Designing a minibinder for bacterial ACR

A phenylalanine sits in a loop of the bacterial protein ACR, close to a tyrosine and an arginine. This loop and a nearby helix form part of the site addressed by a 69-residue minibinder.

Target sequence: MKLINITNGAVLANMVQIADDFKTRLKGLIGRGGLKSDEALIIRPCKSVHTCFMRFPIDVIFLNEDLYILRIIENIQPYRFSPIVAGSRMVIEMPAGRLAATLTGVGHRIKLL

Starting binder: DNFVDFSPEFLRAIIEAEAEVTRETLDEVMNAPSNDAAERLQKRIFRDKLEAKGADPAEIEIFLSYLSR

Structure prediction before any mutation:
Amino acid sequence: MKLINITNGAVLANMVQIADDFKTRLKGLIGRGGLKSDEALIIRPCKSVHTCFMRFPIDVIFLNEDLYILRIIENIQPYRFSPIVAGSRMVIEMPAGRLAATLTGVGHRIKLL
Amino acid sequence: DNFVDFSPEFLRAIIEAEAEVTRETLDEVMNAPSNDAAERLQKRIFRDKLEAKGADPAEIEIFLSYLSR
């Protein structure tokens, strides 16, 4: 499964994991040294994030139901607690630096293939 | 919109509690009979640990709301 920025054609990730339940999220993040360079984690439904249980920074995008990016938070350090993003239906977590490397911004649209 | 700004004291309590939960209770949480039970158990464990550290009750409730996702 691939994650694509269809606004600019960039591939955001080639390994997408969906964490749509509590245990799956815990299992996927605890004890890890990082996300792989082509990895992304989808959390849905989701309007806010925390970075407890992580020991590495991440990039985050908040998406509405039509997969438009409502908000970006880059390089979130561990032990941070984001604002609640109105309209968000899904959050995607990626390695820190991924959004800048792909020129991904607010208003861009995402596709899962 | 702003990140939640917990007091430095509360952040230290979270960091300590997280290490304890991971070391002591992760297996119990993962072995709970359902995702809802696992979530409730983790929240109860965090609440008890943060209360024992003397953390501010209002900050505890905000933190636990982030664990409900």
């Amino acid at each position: 499964m691939k994650l694509i920025n269809i606004t600019n054609g960039a591939v955001l990730a080639n390994m997408v994991q969906i964490a749509d339940d509590f245990k799956t999220r815990l299992k996927g993040l605890i004890g890890r040294g990082g996300l792989k360079s082509d990895e992304a984690l989808i959390i849905r439904p989701c309007k806010s994030v925390h970075t407890c249980f992580m020991r590495f920074p991440i990039d985050v995008i908040f998406l509405n139901e039509d997969l438009y990016i409502l908000r970006i938070i880059e390089n979130i350090q561990p032990y941070r607690f984001s604002p609640i993003v109105a309209g968000s239906r899904m959050v995607i977590e990626m390695p820190a630096g991924r959004l800048a490397a792909t020129l991904t911004g607010v208003g861009h649209r995402i596709k899962l293939l | 919109d702003n990140f939640v700004d917990f007091s430095p004291e509360f952040l230290r309590a979270i960091i300590e509690a997280e290490a304890e939960v991971t070391r002591e209770t992760l297996d119990e949480v993962m072995n709970a009979p359902s995702n809802d039970a696992a979530e409730r158990l983790q929240k109860r464990i965090f609440r008890d640990k943060l209360e024992a550290k003397g953390a501010d009750p209002a900050e505890i409730e905000i933190f636990l709301s982030y664990l409900s996702r």

All structures are computed, and the effect of each mutation is inferred from the modelled interface rather than measured. Each step mutates the binder and is compared with the best design so far, initially the starting binder.

True or false: F6L, L26K, A32Y and A38R together strengthen binding? The binder's Phe6 touches the target's Phe81, its Leu26 meets target Ile30, its Ala32 backbone hydrogen-bonds to target Lys23, and its Ala38 rests against target Phe22 and Lys23.

Prediction: False; binding gets much weaker, and the mutations are dropped. The variant cannot be placed reliably on the target. Larger side chains near the target's Lys23 may crowd it, but no single cause can be separated out.

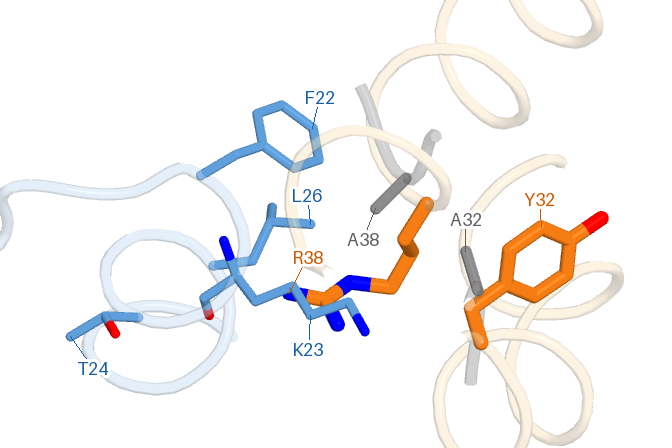
A38R and A32Y near target Phe22 and Lys23, with the variant laid onto the earlier pose (old side chains gray, new ones orange, target residues blue). Each close-up shows one of several predicted models, with close polar atoms joined by dashes; only those that persist from model to model count as bonds in the text.

Would the S34L, Y66L variant be a stronger or a weaker candidate? The binder's Ser34 only grazes target Lys23. Its Tyr66, in helix 4, lies against target Ser48, Val49, His50 and Phe81 and hydrogen-bonds to the Ser82 backbone.

Prediction: Much weaker, it seems, so neither mutation stays. No dependable binding position emerges. Leucine lacks tyrosine's ring and hydroxyl, a plausible cause, though S34L may contribute.

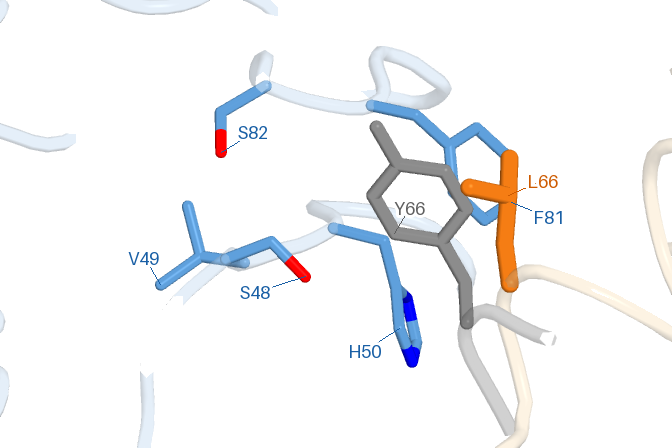
Y66L beside target His50, Phe81 and Ser82.

How would F6L, I15F, N35Y and Y66Q change the interaction? The binder's Phe6 and Tyr66 both touch target Phe81, its Ile15 meets target Tyr79, and its Asn35 touches target Asp21 and hydrogen-bonds to the Lys23 backbone.

Prediction: They would weaken it greatly and are discarded. The modelled arrangement is again uncertain. Removing aromatic rings around the target's Phe81 could be responsible, as could replacing a small hydrogen-bonding asparagine.

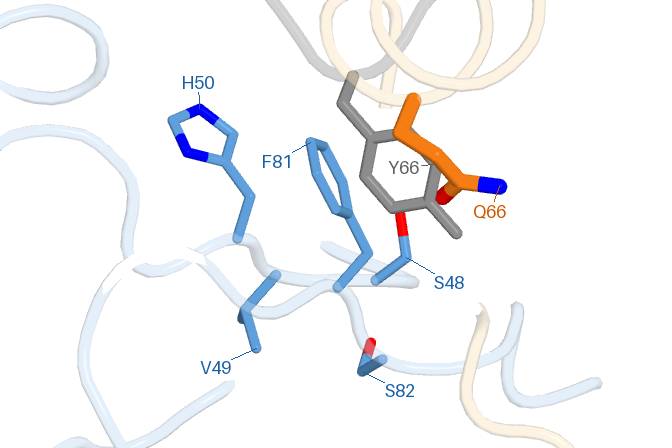
Y66Q with target Val49, His50 and Phe81.

Do V4A, L26M, M30F and F46Y compromise recognition of the target? The binder's Val4 pairs backbone to backbone with target Phe81, and its Phe46 meets target Phe53. In helix 2, its Leu26 touches target Ile30, and its Met30 touches target Lys23 and Leu26.

Prediction: Yes, recognition is badly compromised, and the starting binder remains. With no trustworthy placement, there are no new contacts to explain why these modest-looking mutations do so poorly together.

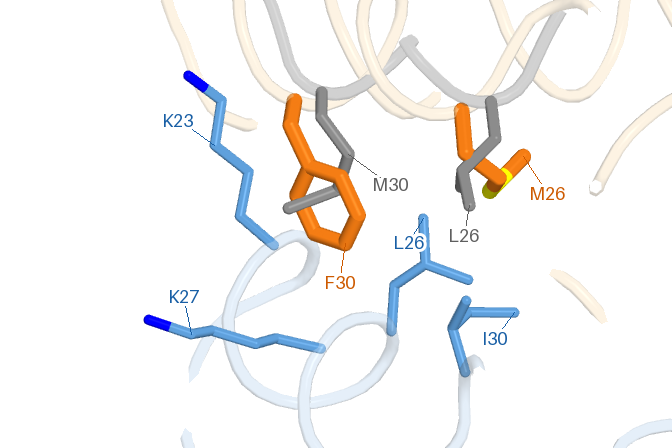
M30F and L26M near target Lys23, Leu26 and Ile30.

True or false: R69F strengthens binding? Arg69, the binder's last residue, touches and hydrogen-bonds to target Ser48.

Prediction: True, binding improves, and this becomes the best design so far. The new ring settles among the target's Asp20, Asp21, Phe22, Arg25, Ile43, Arg44 and Pro45. Burying a hydrophobic ring there probably outweighs the lost hydrogen bond, and it also removes a positive charge from a region with target arginines.

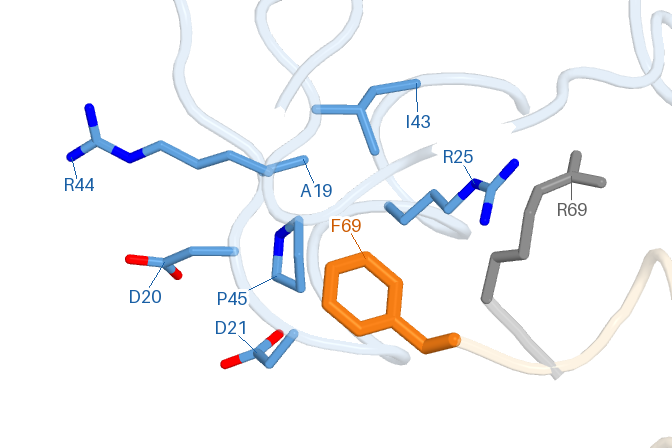
R69F among target Asp20, Asp21, Arg25, Ile43, Arg44 and Pro45.

Would N2Q, F3Y, L11M and F69H make a stronger or a weaker candidate? The binder's Asn2 brushes target Ser82 and Pro83, and its Leu11 brushes target Tyr79 and Phe81. Its Phe3 covers target Ile73 and Arg80 through Pro83, while Phe69 fills its new pocket.

Prediction: Weaker, it seems, and the set is left behind. Binder Gln2 reaches target Ile73, and binder Met11 meets target Tyr79 and Phe81. However, binder Tyr3 loses the target's Phe81 through Pro83, and the smaller, more polar His69 largely leaves the pocket. Either loss could explain the decline.

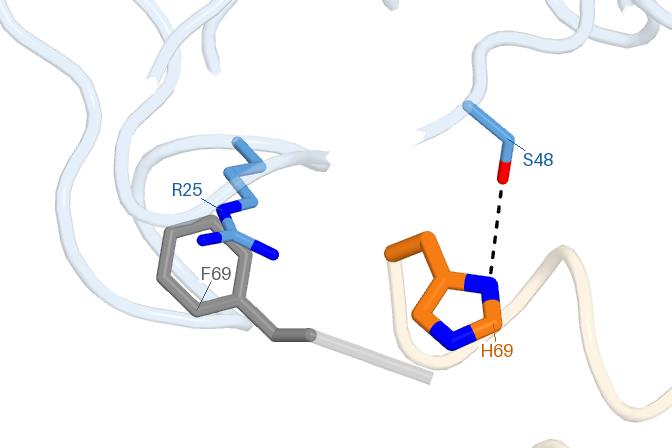
F69H near target Arg25 and Ser48, with the old binder laid onto the new pose.

How would E39D change the interaction? The binder's Glu39, in helix 3, lies against target Phe22.

Prediction: It would weaken it greatly, so glutamate stays. Aspartate hardly reaches that ring, and binder Phe69 loses target Phe22, Arg44 and Pro45. Glutamate's extra carbon may help hold this corner together, and aspartate is also less suited to a helix.

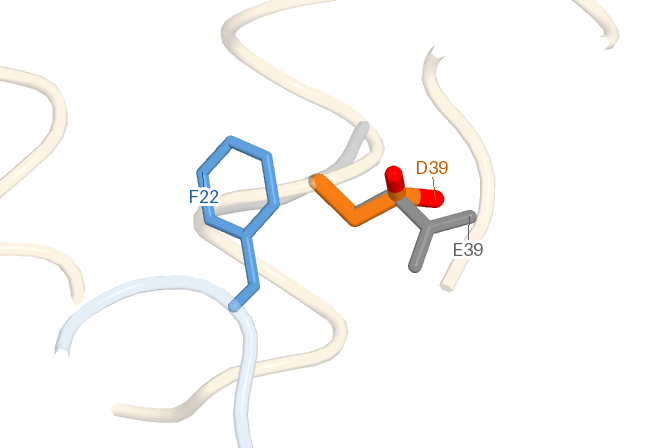
E39D next to target Phe22.

Do D1Y and L67F compromise recognition? At this point, the binder's Asp1 only skims target Arg71, and its Leu67 skims target Phe22 and His50.

Prediction: Yes, severely, and both are rejected. Binder Tyr1 touches target Arg71 and Ile73 and hydrogen-bonds to the Ile72 backbone, while binder Phe67 meets target His50 and Phe53. Yet the binder's Phe3, Gln42 and Phe69 lose target Pro83, Leu26 and Ile43, respectively. The added bulk may unseat better contacts.

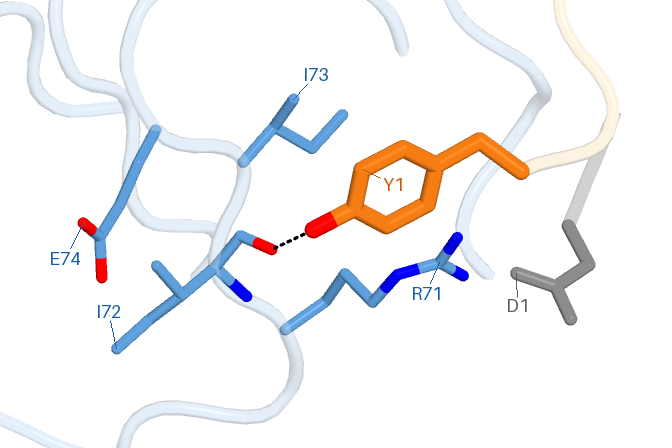
D1Y by target Arg71, Ile72 and Ile73, with the old binder laid onto the new pose.

True or false: D5E with I15M strengthens binding? The binder's Asp5 has no lasting target partner, and its Ile15 touches target Tyr79.

Prediction: True, binding improves, and both enter the best design so far. Binder Glu5 forms a salt bridge with target Arg80, while binder Met15 keeps the contact with target Tyr79. The longer acid's reach is a plausible reason, although neither mutation is tested alone.

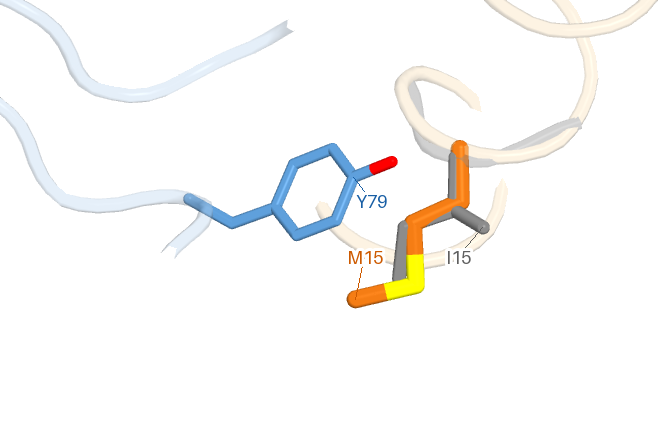
I15M against target Tyr79.

Would the Q42F variant be a stronger or a weaker candidate? The binder's Gln42, in helix 3, touches target Phe22 and Leu26.

Prediction: Neither; it seems equivalent and is not adopted at this step. The ring keeps those partners and adds target Phe53, but binder Met30 loses target Leu26. Gain and loss may cancel.

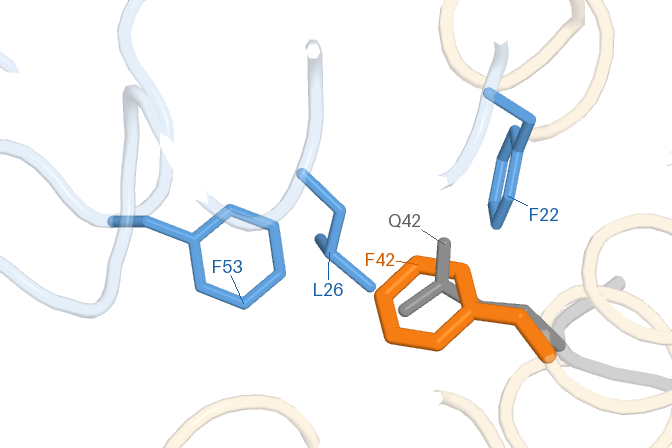
Q42F among target Phe22, Leu26 and Phe53.

How would E39Y change the interaction? The binder's Glu39 still rests on target Phe22.

Prediction: It would weaken it, and glutamate is retained. Tyrosine also touches that ring, but binder Gln42 loses target Leu26 and binder Phe69 loses target Arg44. A bulky side chain here seems to disturb its surroundings, much as a shorter one does.

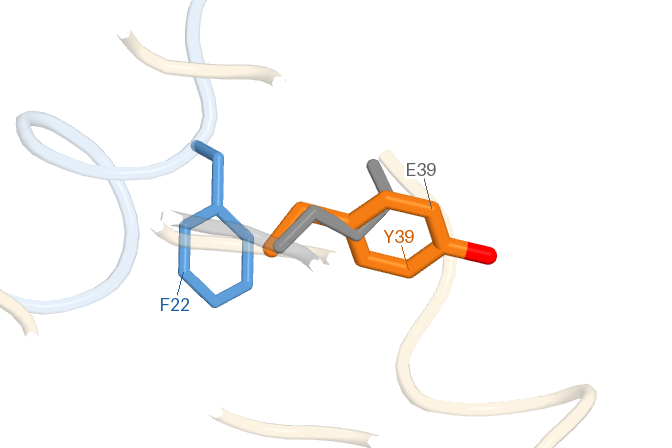
E39Y beside target Phe22.

Do N2D, M15I, Q42F and L50F compromise recognition? The binder's Asn2 brushes target Ser82 and Pro83, its Met15 touches target Tyr79, and its Gln42 meets target Phe22 and Leu26. Its Leu50 has no regular target contact.

Prediction: No, recognition improves, and all are carried forward. Binder Asp2 forms a salt bridge with target Arg71 and touches Pro83. Binder Phe42 again reaches target Phe53, the restored Ile15 keeps target Tyr79, and binder Phe50 stays out of the interface. Elsewhere, binder Asp1 pairs with target Arg80, binder Asn35 hydrogen-bonds to target Asp21, and binder Phe63 meets target Cys52. Since Q42F alone is neutral, the gain probably needs other members of the set, perhaps through better charge pairing.

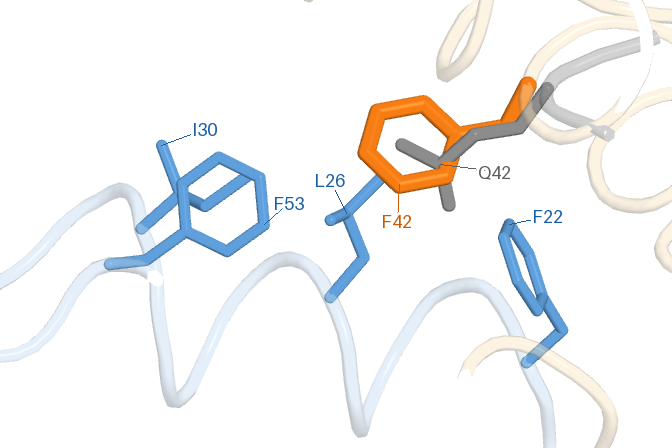
Q42F with target Phe22, Leu26, Ile30 and Phe53.

True or false: D1Y, N35T, A38V and Y66L strengthen binding? The binder's Asp1 pairs with target Arg80, its Asn35 hydrogen-bonds to target Asp21 and Lys23, and its Ala38 touches target Phe22 and Lys23. Its Tyr66 holds target Val49, His50, Phe81 and Ser82.

Prediction: False; binding gets far weaker, and none is kept. The model finds no convincing complex. The set removes side chains that make a salt bridge and hydrogen bonds, and puts branched residues into helix 3, any of which could matter.

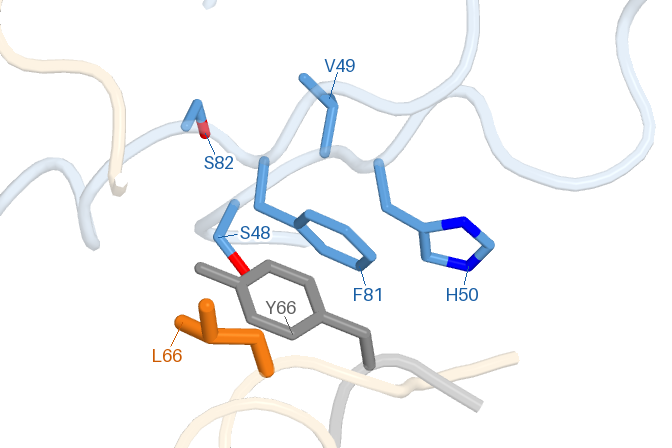
Y66L near target Val49, His50, Phe81 and Ser82.

Would F46N with Y66I be a stronger or a weaker candidate? The binder's Phe46 touches target Phe53, and its Tyr66 bridges target His50 and Phe81 while hydrogen-bonding to the Ser82 backbone.

Prediction: Far weaker, it seems, so both rings stay. Binder Asn46 has no stable target partner. Binder Ile66 keeps target His50 and Phe81 but loses Val49 and the hydrogen bond, and binder Phe69 shifts from target Ala19 and Asp20 toward His50. Losing aromatic coverage likely loosens the interface.

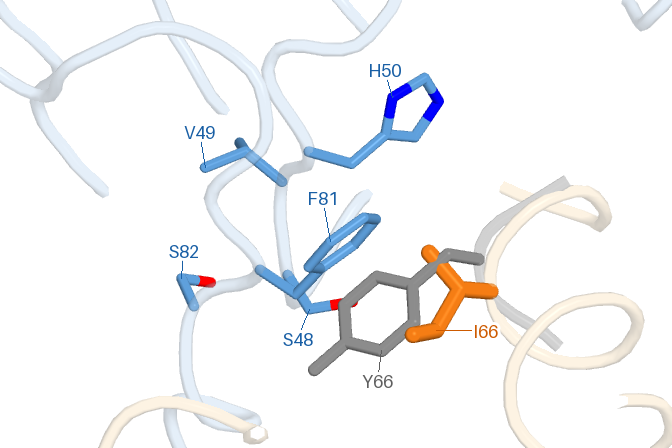
Y66I beside target His50, Phe81 and Ser82.

How would F3W, E5Q, N35D and F69W change the interaction? The binder's Phe3 covers target Ile73 and the Phe81 loop, its Glu5 pairs with target Arg80, its Asn35 hydrogen-bonds to target Asp21, and its Phe69 occupies the pocket by target Pro45.

Prediction: They would weaken it sharply and are set aside. Binder Trp3 keeps its partners and adds target Ile76, but the salt bridges to target Arg80 vanish, and binder Asp35 puts a negative charge beside target Asp21. Binder Trp69 moves toward target Leu29 and His50, perhaps too large for the original seat. Both charge and fit may suffer.

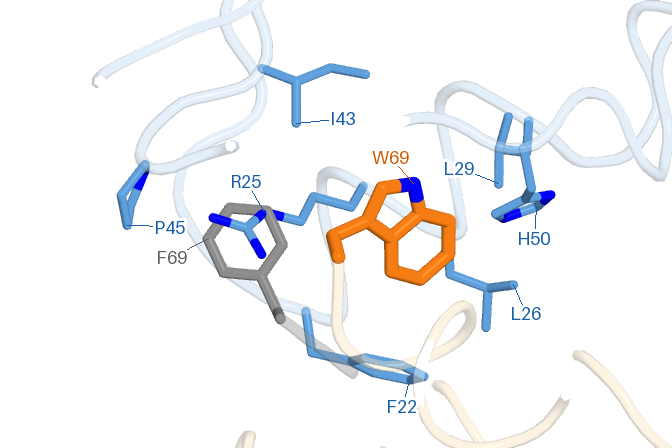
F69W among target Phe22, Arg25, Leu29, Ile43 and His50.

Does E39D compromise recognition in the current design? The binder's Glu39 continues to touch target Phe22.

Prediction: Yes, recognition is compromised, and the mutation is dropped again. Aspartate keeps the contact this time, but binder Phe69 loses target Phe22 and binder Asn35 loses its hydrogen bond to target Asp21. Glutamate therefore seems to matter through the positioning of other residues.

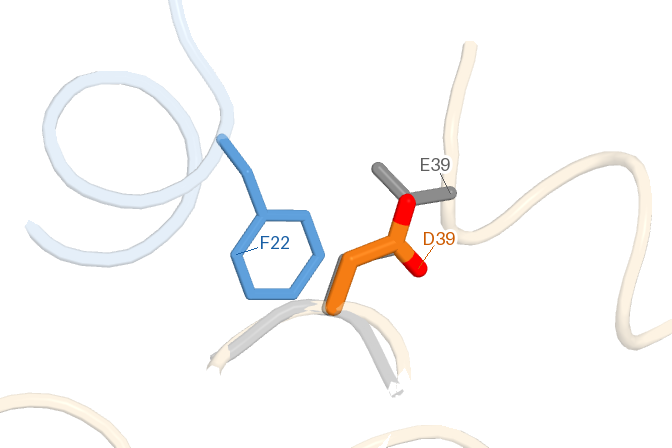
E39D alongside target Phe22.

True or false: F3A with F69Y strengthens binding? The binder's Phe3 spans target Ile73 and Arg80 through Pro83, and its Phe69 is surrounded by target Ala19 through Phe22, Arg25 and Ile43 through Pro45.

Prediction: False; binding gets much weaker, and neither is kept. Binder Tyr69 hydrogen-bonds to the backbone of target Ala19, Asp20, Asp21 and Arg44. However, binder Ala3 scarcely reaches the target, binder Asp2 loses target Arg71, and binder Asp1 switches from target Arg80 to Arg71. Losing the ring at position 3 is a likely cause, leaving tyrosine's own merit at 69 unresolved.

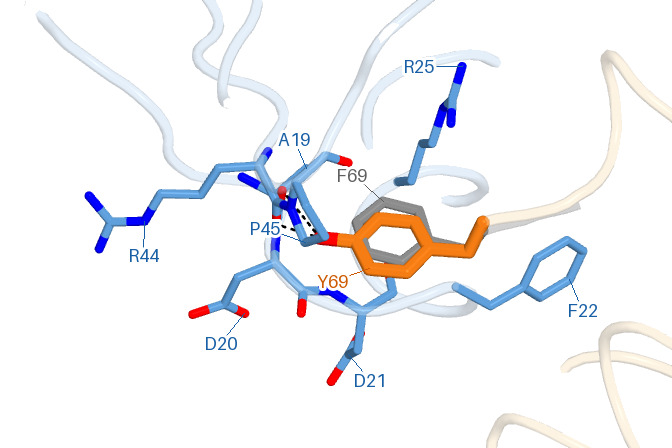
F69Y among target Ala19, Asp20, Asp21 and Arg44.

The best design overall carries N2D, D5E, Q42F, L50F and R69F. It is predicted to bind far better than the starting binder, with a confidently modelled interface.

Final binder: DDFVEFSPEFLRAIIEAEAEVTRETLDEVMNAPSNDAAERLFKRIFRDKFEAKGADPAEIEIFLSYLSF

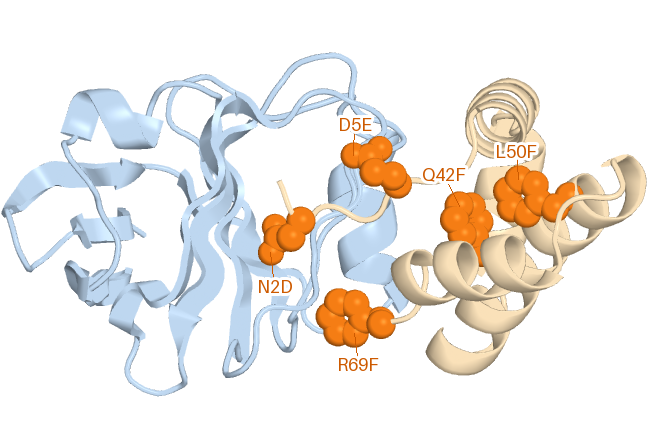
The final complex, with the target pale blue, the binder pale orange and side chains that differ from the start as orange spheres.

What does this target want from a binder? The predictions favor phenylalanine at binder position 69, in the pocket by target Arg25, Ile43 and Pro45, the only gain traced to a single mutation. Around the target's Phe81, they favor keeping the binder's Phe3, Phe6, the Val4 backbone pairing and Tyr66 with its hydroxyl, though these are changed only in combination. Acids at binder positions 1, 2 and 5 suit target Arg71 and Arg80.

Along helix 3, the predictions favor neutral Asn35, small Ala38 and Glu39 facing the target's Asp21 through Lys23, and Phe46 against target Phe53. Position 42 accepts glutamine or phenylalanine, and position 15 appears to accept isoleucine or methionine against target Tyr79. They disfavor aspartate or tyrosine at 39 and, less certainly, an acid at 35, non-aromatic residues at 3, 46 or 66, histidine or tryptophan at 69, and bulk that gains local contacts while displacing established ones.